Student: The target is a DUF1330 domain-containing protein from Burkholderiales: MTAYIVCLIDVTDPDGYSKYVELAGPAVQKNGGRFLARGSEVEALEGACRPGRVVIAAFDDMEAARRSYRSPEYQRARTYRIGAASFQAILVSGS

The starting nanobody, numbered sequentially along its chain, is: QVQLQESGGGLVQAGGSLRLSCAASGRSISTFVMGWFRQAPGKEREFVATVSSDGSSTVYADFVKGRFTLSRDNAKNMVYLQMNSLKPEDTAVYYCGAGVDGWPTTGVRSYDYWGQGTQVTVSS

In silico complex, binder last:
């Protein structure tokens, strides 16, 4: 079943975050990820969740998504966003 | 860190044309999405046009209606907005923005660096 990684992001240090983006995009795509949303128009409909940016990447299945997140390429990229953004990511199975 | 400086604004009569430039320094814009926004007095900064980091995708606000053309030259670290058929309603300060995500975006909050703006005034 198609799987999705959903990221809720607020950038606090654009210089550091830009290095993450430069490396993370290719890492996700190399591991079979397809970006469904990485545009910035975000509307909070209800609740306290109000991220500045939302990214949604699709994968063929849950295992592919886990492999992408755990990949050496992605984990290296991830180190550049530590301290540069508030970053929450969840993995969810689709139907 | 990237610094952005707009130029090319001025006073023009309705129906006229202006070419805005955005010079980037400090860092290459080749990985950044670049956009133009505008702000009239008492209003919020509104989206005008955006272009992906590799130049392959460009999005315009509906009010542009083919009058403006956005282009980028990554080798020169420059972004341009050609504005034709200008109307008094186009009077605003025009801002160049850079976003680290690299894909086209219409949201002000996704732009991480901004220039100081250039005034465009269109007289009737």
């Amino acid at each position: 079943m198609t799987a999705y990684i959903v990221c809720l992001i607020d950038v606090t240090d654009p210089d550091g975050y830009s290095k993450y983006v430069e490396l993370a995009g290719p890492a996700v795509q190399k591991n079979g990820g397809r970006f469904l949303a990485r545009g910035s128009e975000v509307e909070a409909l209800e609740g306290a969740c109000r991220p500045g940016r939302v990214v949604i990447a699709a994968f063929d299945d849950m295992e592919a998504a886990r492999r992408s997140y755990r990949s050496p390429e992605y984990q290296r990229a991830r180190t550049y966003r530590i301290g540069a953004a508030s970053f929450q990511a969840i993995l969810v199975s689709g139907s | 860190q990237v610094q952005l400086q707009e130029s090319g604004g001025g006073l023009v009569q309705a129906g006229g044309s202006l070419r805005l430039s955005c010079a980037a320094s400090g860092r290459s814009i080749s990985t950044f999405v670049m956009g133009w926004f505008r702000q009239a007095p008492g209003k919020e900064r509104e989206f005008v046009a955006t272009v992906s980091s590799d130049g392959s995708s460009t999005v315009y606000a509906d009010f542009v209606k083919g009058r403006f053309t956005l282009s980028r030259d990554n080798a020169k670290n420059m972004v341009y907005l050609q504005m034709n058929s200008l109307k008094p309603e186009d009077t605003a300060v025009y801002y160049c923005g850079a976003g680290v995500d690299g894909w086209p975006t219409t949201g002000v909050r996704s732009y991480d660096y901004w220039g100081q703006g250039t005034q465009v005034t269109v007289s009737s």

Tutor: All structures and binding changes here are computational predictions, and none is confirmed by measurement.

Student: Tell me what V100F+Y113T does to affinity for the target.

Tutor: It is predicted to lower it. In the binder's CDR3 loop, one position gains an aromatic ring and another loses one. Neither the start nor this mutant has a reliable pose, so contacts offer no explanation.

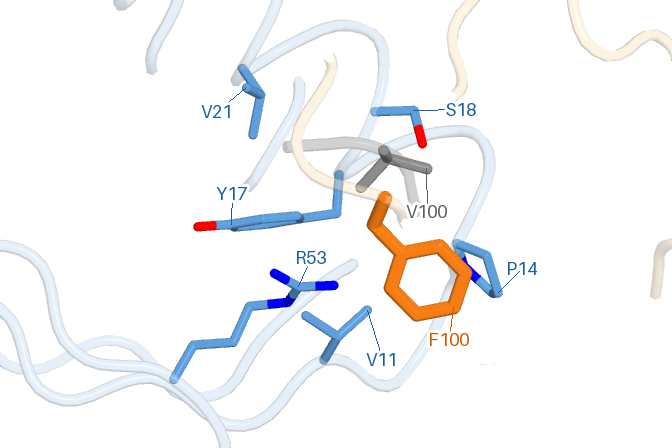
V100F near target Pro14, Tyr17 and Ser18, with the old side chain gray, the new one orange and target residues blue. Here and below, any dashes link polar atoms that lie close in one sampled model; the text follows the consensus of the predictions, so the two can differ.

Student: Is R109E likely to strengthen binding?

Tutor: No, it probably weakens it. This reverses a charge in CDR3, but the binder's placement is still too uncertain to say why that hurts.

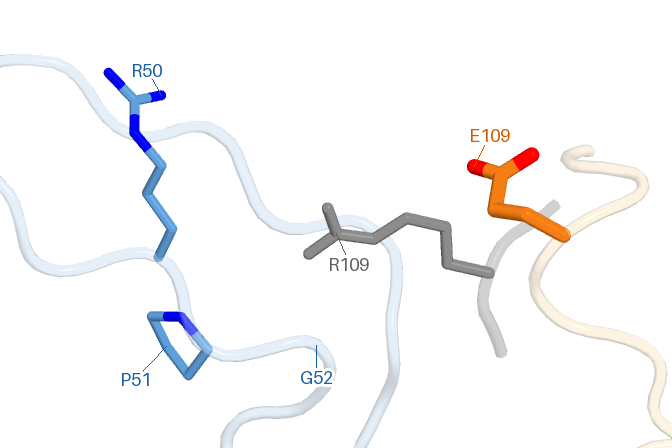
R109E with target Arg50, Pro51 and Gly52.

Student: Could D101Y+D112E give the binder a tighter hold on the target?

Tutor: No, a looser hold is expected. One CDR3 aspartate becomes aromatic and another becomes a longer acid, again without a trustworthy pose. The start remains the running best.

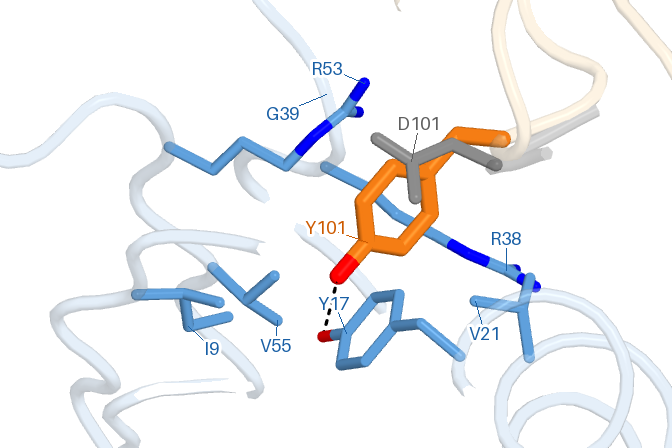
D101Y with target Val21, Arg38 and Arg53.

Student: Tell me what D112Y does to affinity.

Tutor: It raises predicted affinity, and this mutant becomes the running best. There is now a credible pose, with the binder's Tyr112 resting against target Val11 and Pro14. Those nonpolar side chains plausibly suit a ring better than a carboxylate, which is costly to strip of water.

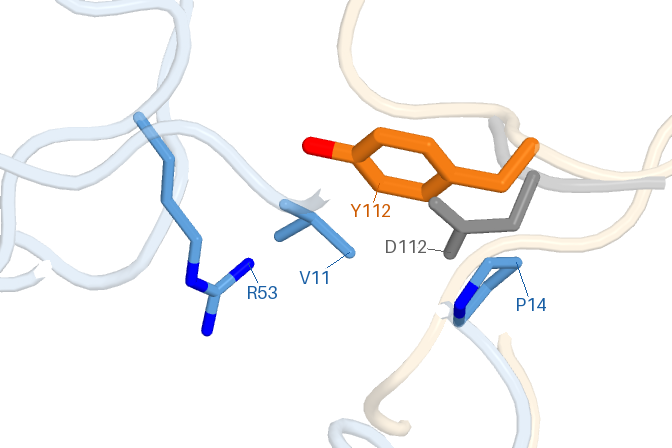
D112Y with target Val11, Pro14 and Arg53.

Student: Is adding G102Y+W103F likely to strengthen binding?

Tutor: Yes, likely, and both mutations are carried forward. In CDR3, Gly102 had no lasting contact, whereas Tyr102 lies against Val21, Glu22 and Pro26 on a target helix and hydrogen-bonds to target Arg38. Phe103 leans on Arg38, as the tryptophan did.

The pose also moves. The binder's Arg27 trades a hydrogen bond to Ser18 for a salt bridge with Asp15, its Val100 backbone bonds to Ser18, and its Thr105 meets Gly39. Binder Phe32 and Asp101 stop packing on Ser18 and Val21, respectively. The tyrosine looks useful, but the gain belongs to the pair.

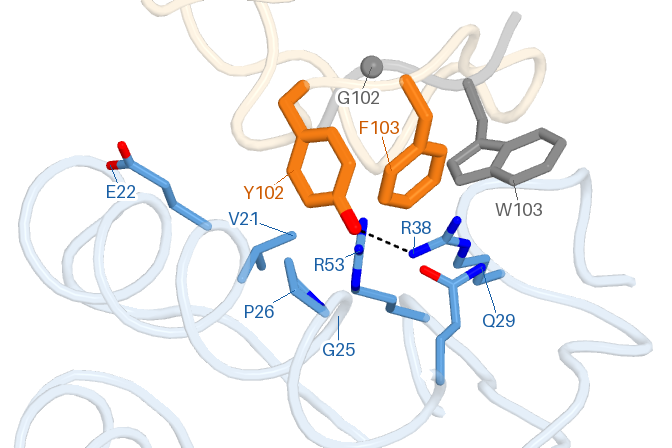
G102Y+W103F with target Val21, Glu22, Pro26 and Arg38.

Student: Could F103Q tighten the hold?

Tutor: No, the modelled hold is much looser. Phenylalanine covered target Arg38, while glutamine finds no steady partner. The hydrogen bonds from binder Val100 to Ser18, Tyr102 to Arg38 and Ser110 to Arg53 disappear, though Ser110 picks up the Gly39 backbone. A flexible amide seems a poor substitute for a flat ring against arginine.

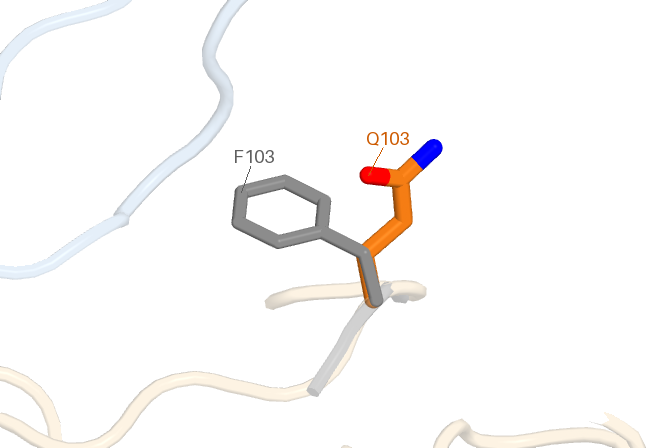
F103Q, with the old binder laid onto the new pose and no target residue close enough to draw.

Student: Tell me what Y102R+G107D does to affinity.

Tutor: It lowers it sharply in the prediction. The binder's Arg102 forms a salt bridge with target Glu22 but gives up tyrosine's contacts with Val21, Pro26 and Arg38. In the same loop, Gly107 had a backbone-to-backbone hydrogen bond with target Gly39. Asp107 instead sits against Glu41, which may repel it. Either mutation could be responsible, and the new salt bridge does not make up the loss.

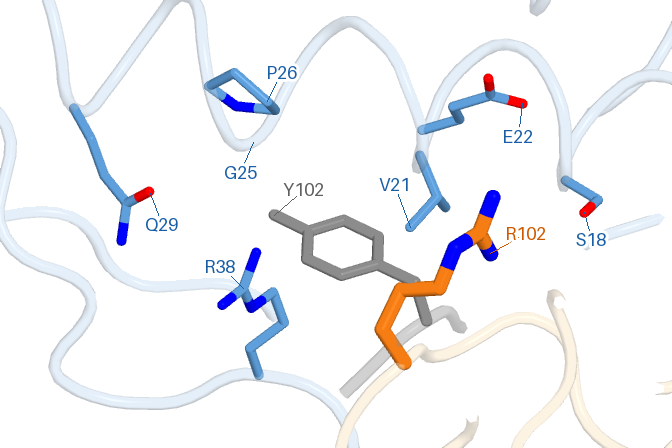
Y102R with target Val21, Glu22, Pro26 and Arg38.

Student: Is V100M+G107I likely to strengthen binding?

Tutor: No, it probably weakens it. The binder's Val100 touched target Pro14, Tyr17 and Ser18. Methionine leaves Pro14 for Val21, and its backbone bonds to Arg53 instead of Ser18. Ile107 meets Glu41 and loses the Gly39 backbone bond. The binder shifts, taking its Tyr102 off Val21 and Glu22. Both replacements of Gly107 lose the same bond, which suggests that spot has little room, though neither comes alone.

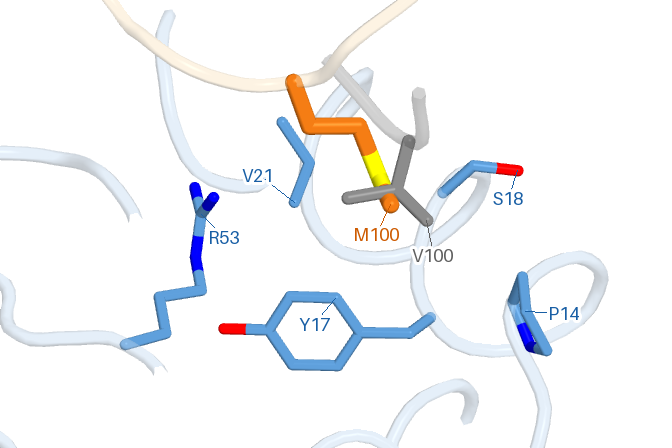
V100M with target Pro14, Tyr17, Ser18, Val21 and Arg53.

Student: Could F103I give a tighter hold?

Tutor: No, the computed hold is looser. Isoleucine still touches target Arg38, and the binder's Asp101 and Tyr102 gain contacts there, including a salt bridge from Asp101. However, Val100 loses its backbone bond to target Ser18. A branched side chain may cover arginine's flat, charged end less well than a ring.

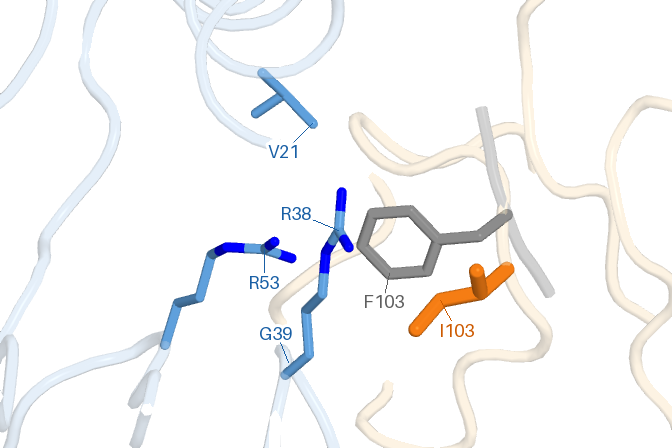
F103I with target Val21, Arg38 and Gly39.

Student: Tell me what V100L+D101V does to affinity.

Tutor: A large drop is predicted. Binder Val100 sat against the helix around Ser18, and Asp101 formed a salt bridge with target Arg53. With a larger residue at 100 and no charge at 101, there is no dependable pose. This pair cannot tell us which matters more.

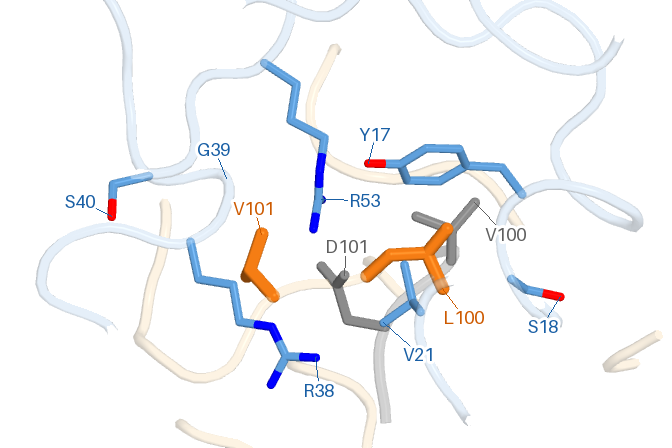
V100L+D101V with target Tyr17, Ser18, Val21 and Arg53.

Student: Is D101N likely to strengthen binding?

Tutor: No, it probably weakens it greatly. Asparagine keeps roughly the shape of aspartate but lacks its charge, and again no reliable pose emerges. That points to the salt bridge with target Arg53 as an anchor.

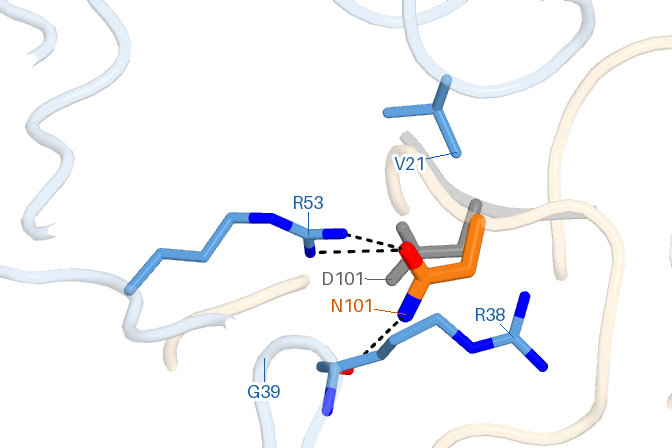
D101N with target Arg38, Gly39 and Arg53.

Student: Could F103L tighten the hold?

Tutor: No, a looser hold is expected. Leucine keeps contact with target Arg38, and binder Asp101 gains a salt bridge there, but Val100 again loses its bond to Ser18. Both leucine and isoleucine cost less than glutamine, so nonpolar bulk seems to do part of phenylalanine's job.

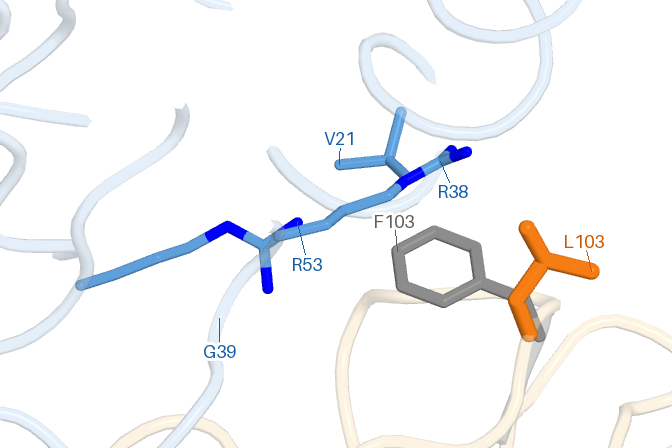
F103L with target Val21, Arg38 and Arg53.

Student: Tell me what Y102N does to affinity.

Tutor: It lowers predicted affinity. Tyrosine reached target Val21, Glu22, Pro26 and Arg38, while asparagine holds none of them steadily. The binder's Val100 also loses its bond to Ser18. Asparagine can hydrogen-bond, but it probably lacks the reach and surface needed here.

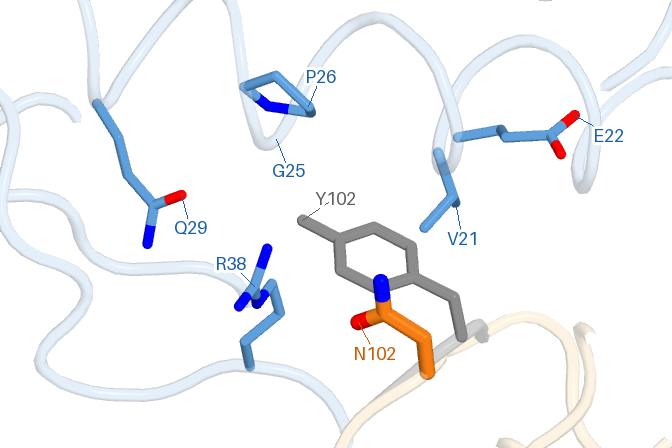
Y102N with target Val21, Glu22, Pro26 and Arg38.

Student: Is F32L+S110R likely to strengthen binding?

Tutor: No, it probably weakens it severely. Phe32, in the binder's CDR1, only grazed target Asp15, while Ser110 in CDR3 hydrogen-bonded to target Arg53. The mutant has no convincing pose. A long positive side chain beside Arg53 could crowd and repel it, though F32L may contribute too.

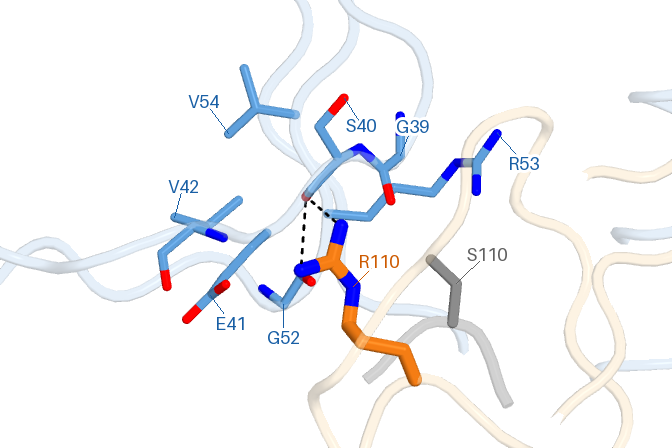
S110R with target Gly39, Gly52 and Arg53.

Student: Could T31Y give a tighter hold?

Tutor: No, the model gives a looser one. Thr31 in CDR1 just brushed target Ser18, and the larger tyrosine finds no stable contact. Binder Ser110 gains a bond to the Gly39 backbone while Val100 loses its bond to Ser18. These contacts do not clearly explain the decline.

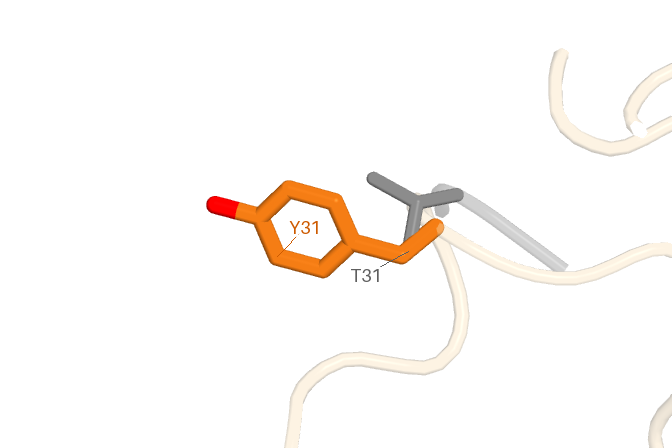
T31Y, with no target residue close enough to draw.

Student: Tell me what V100A does to affinity.

Tutor: It is predicted to raise it, giving a new running best. Alanine gives up valine's packing on target Pro14 and Tyr17 but stays against Ser18 and keeps the backbone hydrogen bond. Less packing does not itself explain a gain. Perhaps removing valine's branch next to the backbone lets the loop settle more easily.

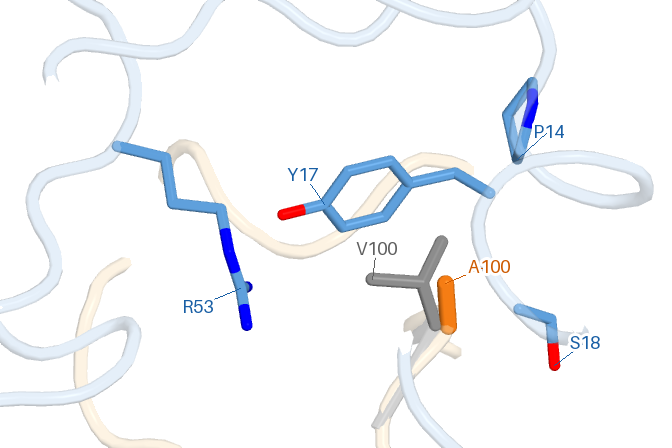
V100A with target Pro14, Tyr17 and Ser18.

Student: Is A100R+S110N likely to strengthen binding?

Tutor: Yes, likely, and both join the running best. Where alanine touched only target Ser18, Arg100 packs against Pro14 and Ser18, hydrogen-bonds to Ser18 and forms a salt bridge with Asp15. So position 100 need not be small. Asn110 keeps serine's bond to target Arg53 and adds packing and a hydrogen bond to the Gly39 backbone.

The binder's Thr106 also gains a backbone bond to Gly39, while its Tyr113 lets go of Pro14 and Asp15, and its Arg109 of the Pro51 backbone. Both new side chains look well matched, but their contributions cannot be separated.

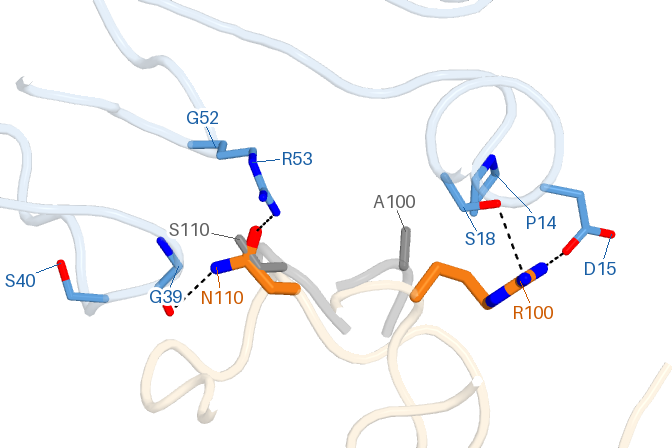
A100R+S110N with target Pro14, Asp15, Ser18, Gly39 and Arg53.

Student: Could Y102S+F103S tighten the hold?

Tutor: No, a far looser hold is predicted. Binder Tyr102 lay on target Val21 and Glu22 and bonded to Arg38, while Phe103 covered Val21 and Arg38. Ser102 has no lasting contact, and Ser103 scarcely reaches Arg38. Serines are presumably too small to replace the surface of two rings.

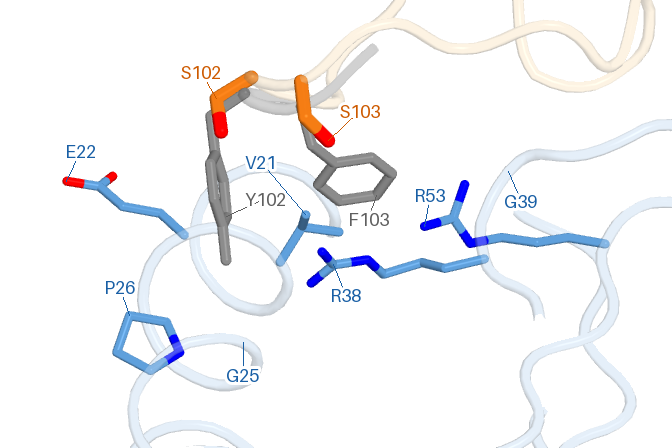
Y102S+F103S with target Val21, Glu22 and Arg38.

Student: Which design comes out best overall?

Tutor: The one carrying V100R+G102Y+W103F+S110N+D112Y. It is predicted to bind far better than the start, with a confidently modelled interface: QVQLQESGGGLVQAGGSLRLSCAASGRSISTFVMGWFRQAPGKEREFVATVSSDGSSTVYADFVKGRFTLSRDNAKNMVYLQMNSLKPEDTAVYYCGAGRDYFPTTGVRNYYYWGQGTQVTVSS

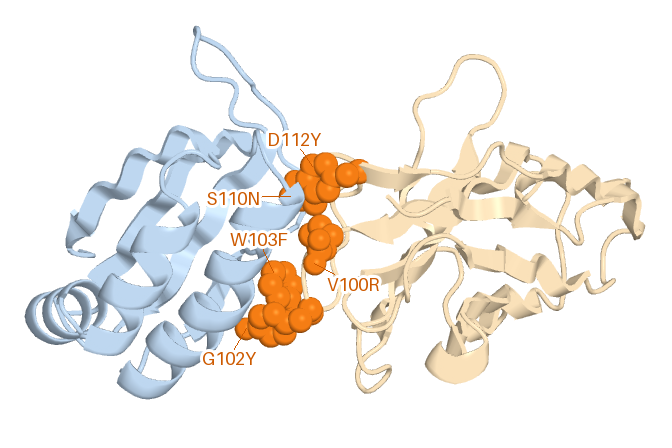
The whole final complex, with the target pale blue, the binder pale orange and side chains that differ from the start as orange spheres.

Student: What does this target want from a binder?

Tutor: The predictions favor an interface carried mostly by CDR3. Single mutations support an acid at binder position 101 facing target Arg53, and three aromatic residues: Tyr102 across Val21 and Glu22 with a bond to Arg38, Phe103 against Val21 and Arg38, and Tyr112 on Val11 and Pro14.

With less separate evidence, they favor Arg100 joining Arg27 of CDR1 at target Asp15, and a compact polar residue such as Asn110 between Gly39 and Arg53. Binder Thr106 and Gly107 supply backbone bonds to Gly39, and Arg109 rests on Gly52.

They argue against neutralizing 101, putting short polar residues at 102, replacing the ring at 103 with an aliphatic or polar side chain, or placing tyrosine at 31. Larger side chains at 107, arginine at 110 and bulky nonpolar residues at 100 also look unfavorable, although each appears only alongside another mutation.